The target was a PD(D/E)XK endonuclease domain-containing protein from Bacillales, possibly a single domain of it. Its binding site centred on an exposed β-strand, flanked by charged loops and a helix.

Target sequence: MAHETITKGRHSELLAQTALLANGWSVAEPIAPEPFDLVARAPGTTEWRRIQIKSARVRDDRKDQVVCNARKNNGKPYEISDCDLFIAVLNGEVFMFENREITEYWVGVDLIDTKWTRLSTGIESLKTIESGADN

Starting minibinder, 67 residues: PSLRERALDAVFENEEPMDAFYGIRTEMRDGRIIAVVFVVEESQSEAARRWLEARLGDRVEVRSVDR

The predicted pose of the binder on its target:
Amino acid sequence: MAHETITKGRHSELLAQTALLANGWSVAEPIAPEPFDLVARAPGTTEWRRIQIKSARVRDDRKDQVVCNARKNNGKPYEISDCDLFIAVLNGEVFMFENREITEYWVGVDLIDTKWTRLSTGIESLKTIESGADN
Amino acid sequence: PSLRERALDAVFENEEPMDAFYGIRTEMRDGRIIAVVFVVEESQSEAARRWLEARLGDRVEVRSVDR
Repeated sequence: MAHETITKGRHSELLAQTALLANGWSVAEPIAPEPFDLVARAPGTTEWRRIQIKSARVRDDRKDQVVCNARKNNGKPYEISDCDLFIAVLNGEVFMFENREITEYWVGVDLIDTKWTRLSTGIESLKTIESGADN
Repeated sequence: PSLRERALDAVFENEEPMDAFYGIRTEMRDGRIIAVVFVVEESQSEAARRWLEARLGDRVEVRSVDR
């Protein structure tokens, strides 16, 4: 039980970091526990954003909406003072959106790319990197 | 059922919520849920309030945010 839950949580965190890197973000982790999981800086910018990583899933009890549960262990939302952004991991796909101090986020599957920002997990330059040996 | 569960059941009982909805915020005091606040897009907040009131009654709390 605990091992499986911890592994799934760590896998999601690694996937989020992979997606950020694949999209050119700089990424760092705090050394000590914080209300956020990482800080990241978008390419071409100077501002570091505090990011909390969460799971999302399609829920039939929400009329098949994608749902991201974003509450702390005490049931309270993450406030703006806790983090700037959420990353939601949905079945291996990575999405990012603003912290709006909500405990449960919803988005219709057909609106997800409109309301949330998709982060591709594949390195865009993999083909370029592999061919870089041709210099 | 909890206040949160009743609100969610009413919203999701028959149809998808309006596109204006971002989600819900649950407010807690002393470990108990004291309010459920629906968070919606500002431009559609009055329409969302009416939609919710038709389903939940007069105890609808709505917070609006910019896109």

The target's strand carried Thr103, Glu104, Tyr105 and Trp106, with Arg62, Lys63, Arg100, Ile102 and Lys115 around it. Every structure and outcome here was predicted, and none was measured. Each step altered the template, meaning the best design up to that point.

## Step 1: R4F and E15R

In the binder, Arg4 formed a salt bridge with target Glu104 but lay near the like charges of target Arg62 and Arg71, while Glu15 only grazed target Lys63. Together, R4F and E15R were predicted to be deleterious. Phe4 scarcely reached Glu104, and Arg15 found no lasting partner. Losing the salt bridge may have mattered, but neither substitution was tested alone.

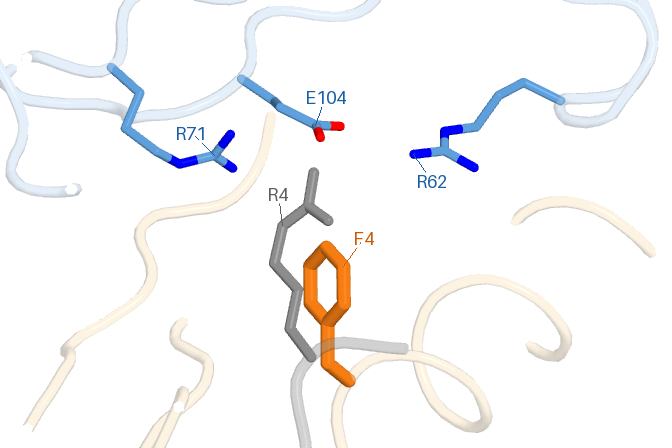
R4F beside target Arg62, Arg71 and Glu104, with the old side chain gray, the new one orange and target residues blue. In every panel, a dashed line is a polar contact in that particular model; a bond that most other predictions lack is treated as absent in the text.

## Step 2: L8F

L8F enlarged a leucine in the binder's first helix that rested against target Arg62 and Trp106. The modelled interaction got much weaker. Phe8 kept both partners, but contacts shifted elsewhere, and binder Thr26 lost a backbone hydrogen bond to target Thr103. The rigid ring probably could not fit without displacing the binder.

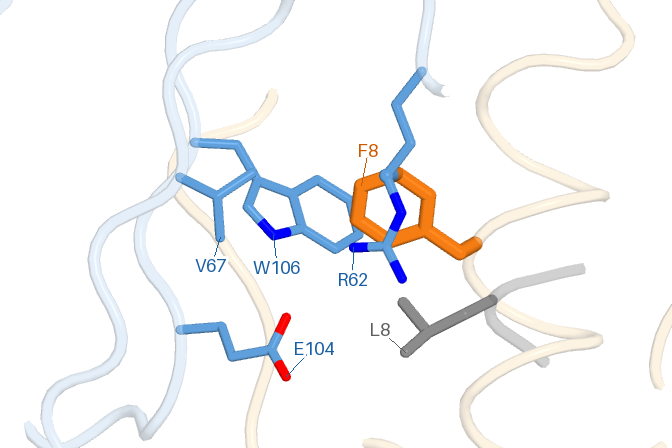
L8F among target Arg62, Val67, Glu104 and Trp106.

## Step 3: R25E

R25E reversed a charge on the binder's first strand, where Arg25 touched the target's Pro77, paired with its Glu79 and hydrogen-bonded to its Glu101 backbone. This was predicted to destabilize the complex severely. Glu25 instead contacted target Ile102 and bonded to Thr103, while its binder neighbours lost backbone bonds to that threonine. A likely cause was that a carboxylate cannot replace arginine as a hydrogen-bond donor to Glu101.

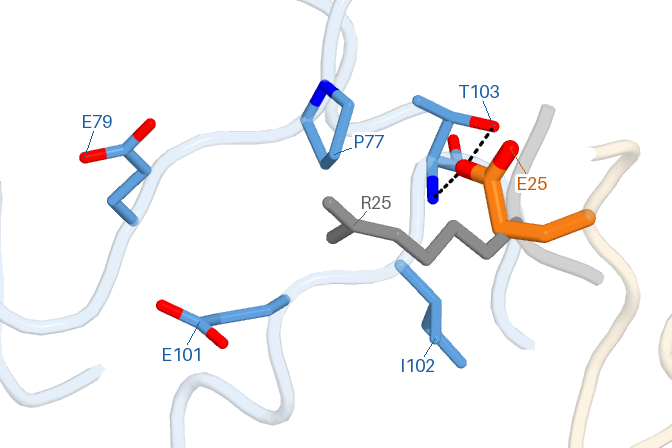
R25E with target Pro77, Glu79, Glu101, Ile102 and Thr103.

## Step 4: I33E

I33E replaced an isoleucine on the binder's second strand that had no persistent contact with the target. The variant was superior by the score and became the template. Glu33 also stayed off the interface, though binder Val11, Met18 and Tyr22 gained contacts with target Trp106, Gln65 and Ile102, respectively, and other contacts lapsed. These indirect shifts offered no clear explanation.

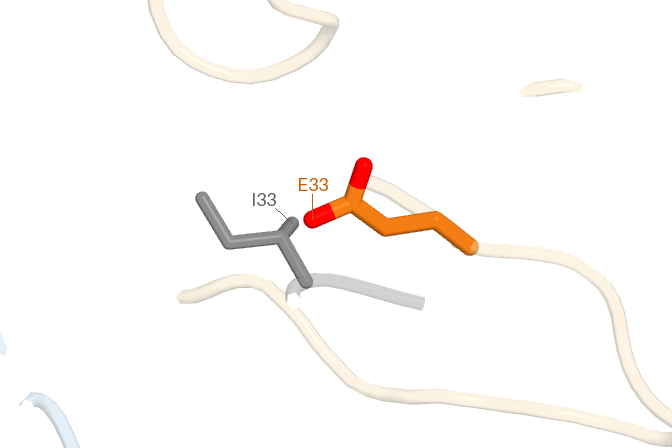
I33E, with the old binder laid onto the new pose and no target residue near enough to draw.

## Step 5: M18Y

M18Y put a ring in the binder's second helix, where methionine lay against target Lys63 and Gln65. The substitution was predicted to be neutral, leaving the template unchanged. Tyr18 retained only Lys63, suggesting that this position's contact with Gln65 was dispensable.

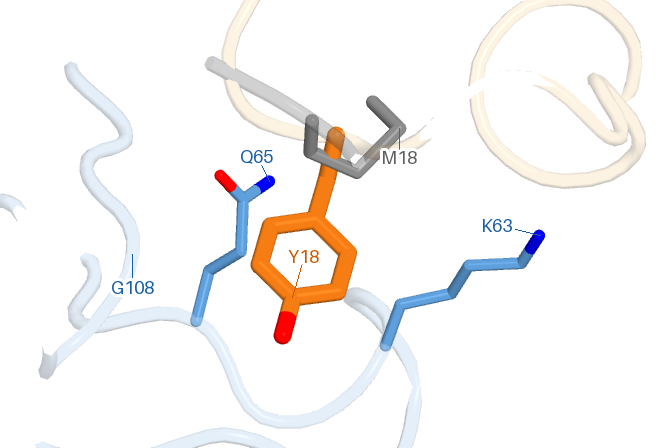
M18Y near target Lys63, Gln65 and Gly108.

## Step 6: Y22F and I24V

Y22F and I24V trimmed the binder strand that paired with the target's. Tyr22 bonded backbone to backbone with target Trp106 and touched its Ile102, Tyr105 and Lys115; Ile24 bonded likewise with target Thr103 and Glu104 and touched Trp106. The pair was predicted to diminish binding greatly. The backbone bonds survived and Val24 kept its partners, but Phe22 exchanged Lys115 for target Arg100. The missing hydroxyl, the smaller valine or both could have been responsible.

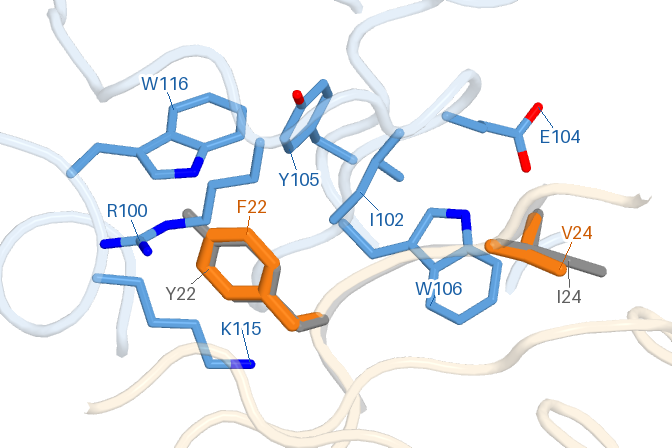
Y22F and I24V against target Arg100, Ile102, Glu104, Tyr105, Trp106 and Lys115.

## Step 7: R25Y

R25Y replaced the binder arginine that, in this template, bonded to the backbone of target Glu101 and leaned on target Thr103. The result was far inferior by the score. Tyr25 lay against target Ile102 and Thr103 without bonding to Glu101. Glutamate had lost the same bond, which pointed to a need for arginine's long reach and donor groups.

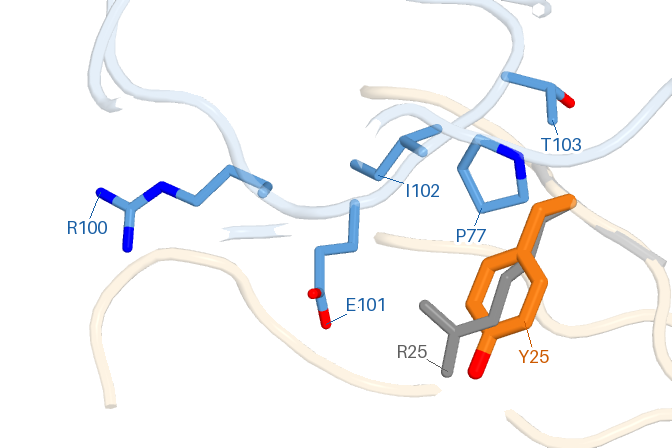
R25Y beside target Pro77, Glu101, Ile102 and Thr103.

## Step 8: L8I

L8I moved the branch point of binder Leu8, which contacted target Arg62 and Trp106. It was predicted to boost binding and was carried forward alongside I33E. Ile8 retained only Arg62, so added contacts did not explain the gain. Given the phenylalanine result, a compact aliphatic shape may simply have fitted best.

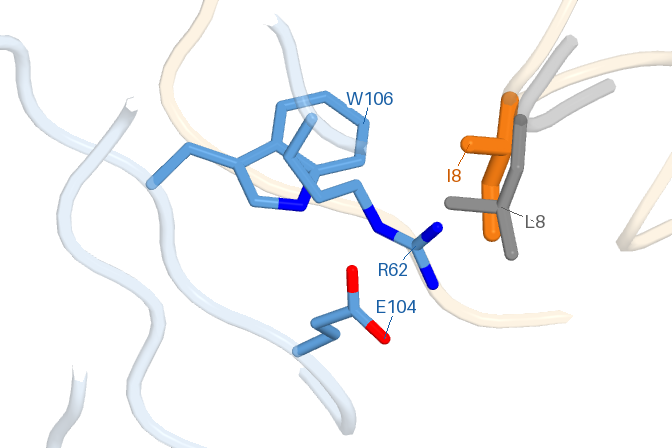
L8I with target Arg62, Glu104 and Trp106.

## Step 9: R4H and P17V

R4H and P17V altered the binder's first and second helices. Arg4 bonded to target Thr103 and Glu104 while sitting near target Arg71; Pro17 had no regular partner. The modelled interaction got stronger, and both substitutions entered the template.

His4 nestled against Glu104 and hydrogen-bonded to it, while Val17 made no lasting target contact. Binder Asp9 gained a salt bridge to target Arg62, and binder Ile8 reached target Trp106. Histidine plausibly eased charge repulsion while keeping a polar link that phenylalanine had lacked. Removing a helical proline might also have helped, so the credit could not be assigned.

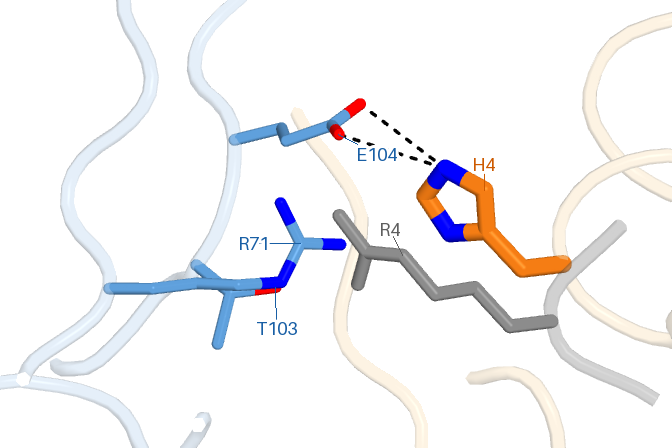
R4H near target Arg71, Thr103 and Glu104.

## Step 10: Y22W

Y22W enlarged binder Tyr22, which now touched target Arg100, Ile102, Tyr105 and Lys115. The larger ring was predicted to be deleterious. Trp22 preserved the backbone pairing and reached target Trp116, but gave up Arg100 and Ile102. Tyrosine apparently spanned this surface better.

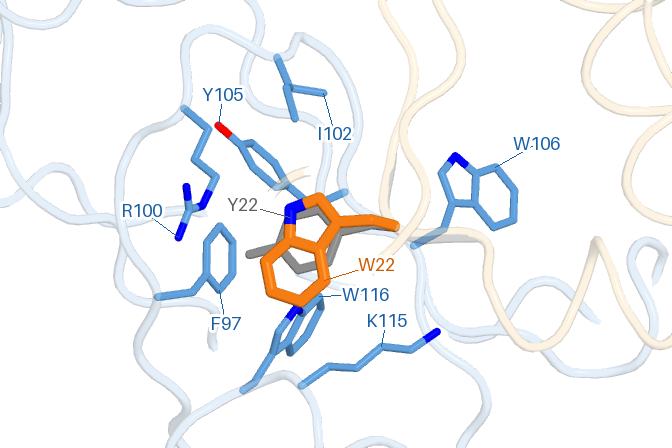
Y22W among target Arg100, Ile102, Tyr105, Lys115 and Trp116.

## Step 11: V65K

V65K added a charge to a binder loop where valine lay against target Arg100 and made a backbone hydrogen bond to it. The predicted effect was neutral, and the template stood. Lys65 brought like charges together, but a new salt bridge from binder Asp66 to Arg100 may have compensated.

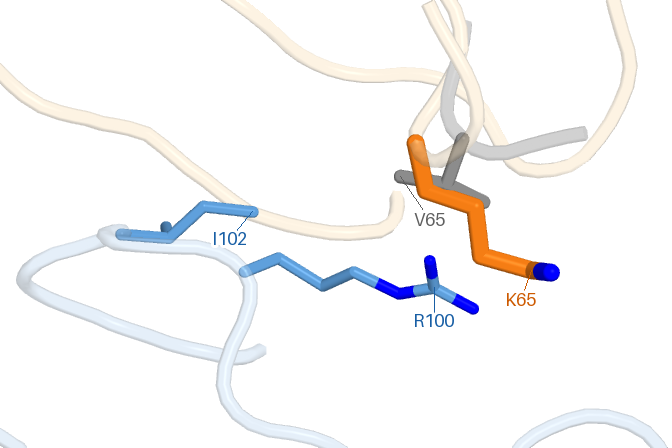
V65K beside target Arg100 and Ile102.

## Step 12: V65L

V65L lengthened the same binder side chain next to target Arg100. The modelled interaction was about as strong as before, so valine stayed. Leu65 kept both the packing and the backbone bond, suggesting room for an extra carbon but no benefit from it.

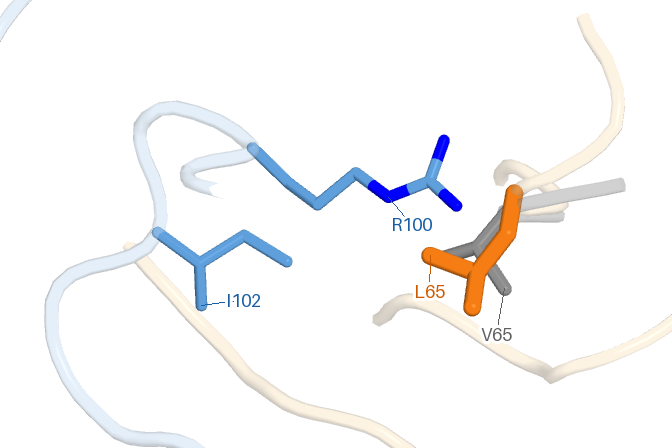
V65L with target Arg100 and Ile102.

## Step 13: V65I

V65I enlarged the valine facing target Arg100 while preserving its β-branching. The variant was roughly level by the score and was not adopted. Ile65 still touched Arg100 but lacked the backbone bond, which therefore seemed to contribute little.

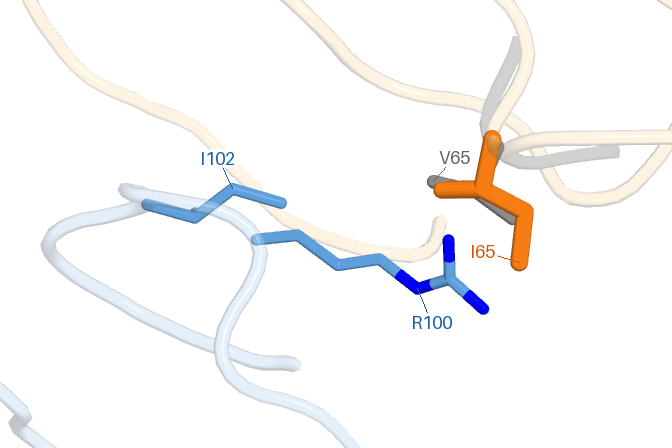
V65I near target Arg100 and Ile102.

## Step 14: M18T and Y22W

M18T shortened the binder methionine touching target Lys63 and Gln65, while Y22W replaced the tyrosine spanning target Arg100, Ile102, Tyr105 and Lys115. The combination was predicted to destabilize the complex greatly. Thr18 only brushed its partners, and Trp22 again lost Ile102. Because Y22W alone had cost less, threonine probably added to the penalty in this setting, perhaps through its short reach or poor fit in a helix.

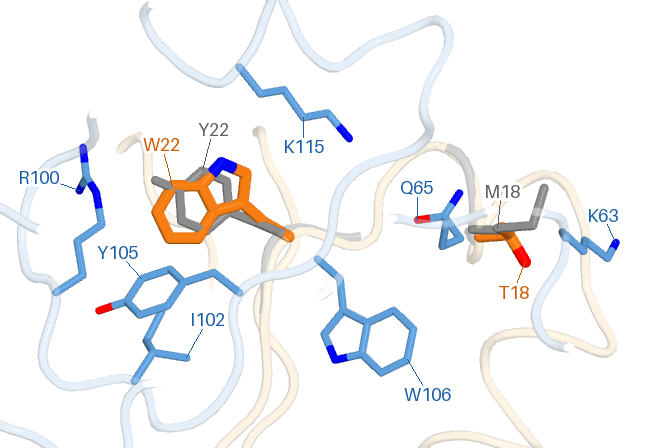
M18T and Y22W with target Lys63, Gln65, Ile102, Tyr105 and Lys115.

## Step 15: V65D

V65D placed an acid where binder Val65 rested on target Arg100. It was predicted to diminish binding. Asp65 kept the packing and backbone bond but formed no salt bridge, despite the opposite charges. The contacts left the loss unexplained, though partly shielding a carboxylate from water could have been costly.

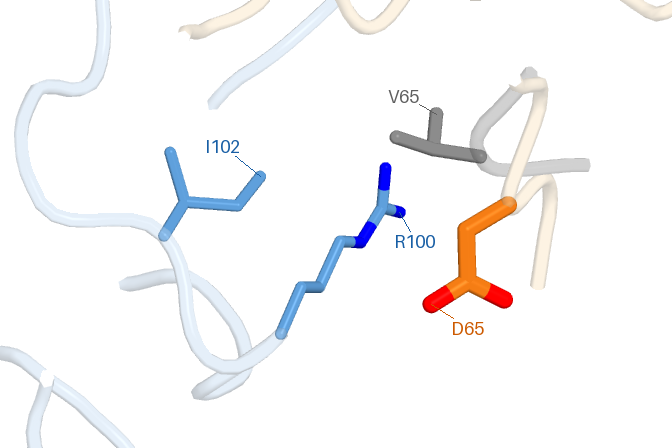
V65D next to target Arg100 and Ile102.

## Step 16: A20E and F38W

A20E changed an alanine in the binder's second helix that skimmed target Lys115, and F38W enlarged a second-strand ring lying on target Ile102. The pair was predicted to be neutral and was not retained. Glu20 hardly engaged Lys115 and Trp38 still met Ile102, so the extra atoms apparently added nothing useful.

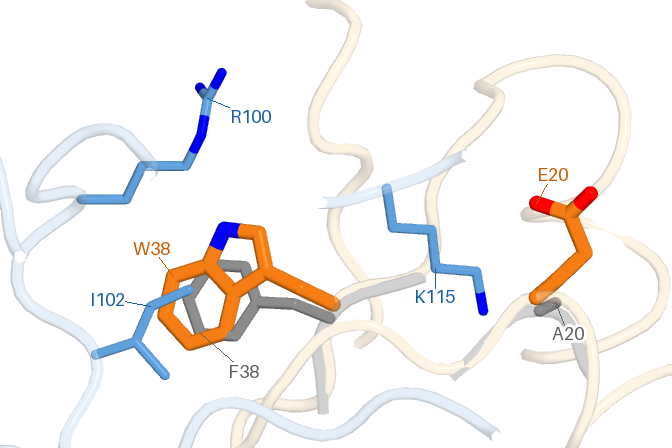
A20E and F38W near target Arg100, Ile102 and Lys115.

## What the predictions favored

The best design emerged from step 9 and carried R4H, L8I, P17V and I33E. It was far superior to the start by the score, and its interface was predicted with confidence.

Final sequence: PSLHERAIDAVFENEEVMDAFYGIRTEMRDGREIAVVFVVEESQSEAARRWLEARLGDRVEVRSVDR

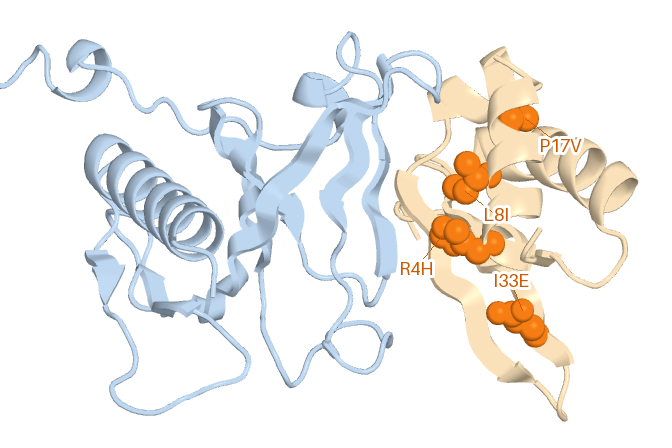
The whole final complex, with the target pale blue, the binder pale orange and side chains that differ from the start as orange spheres.

The predictions favored a binder strand whose positions 22 and 24 paired with the backbone of target Thr103, Glu104 and Trp106. Side chains mattered even when that pairing held: Tyr22 with Ile24 outperformed both tryptophan at 22 and the smaller phenylalanine and valine pair. Binder position 25 favored arginine, able to donate to the target's Glu101 backbone, over an acid or an aromatic ring.

On the binder's first helix, the models preferred compact isoleucine at 8 against target Arg62 and Trp106, beside binder Phe12, and penalized phenylalanine in its place. Histidine at 4, bonded to target Glu104, was favored in company with Val17, as was Glu33 away from the interface. Binder position 18 accepted methionine or tyrosine, whereas threonine looked best avoided. Position 65 tolerated aliphatic residues and lysine, but aspartate was disfavored even with a target arginine next to it.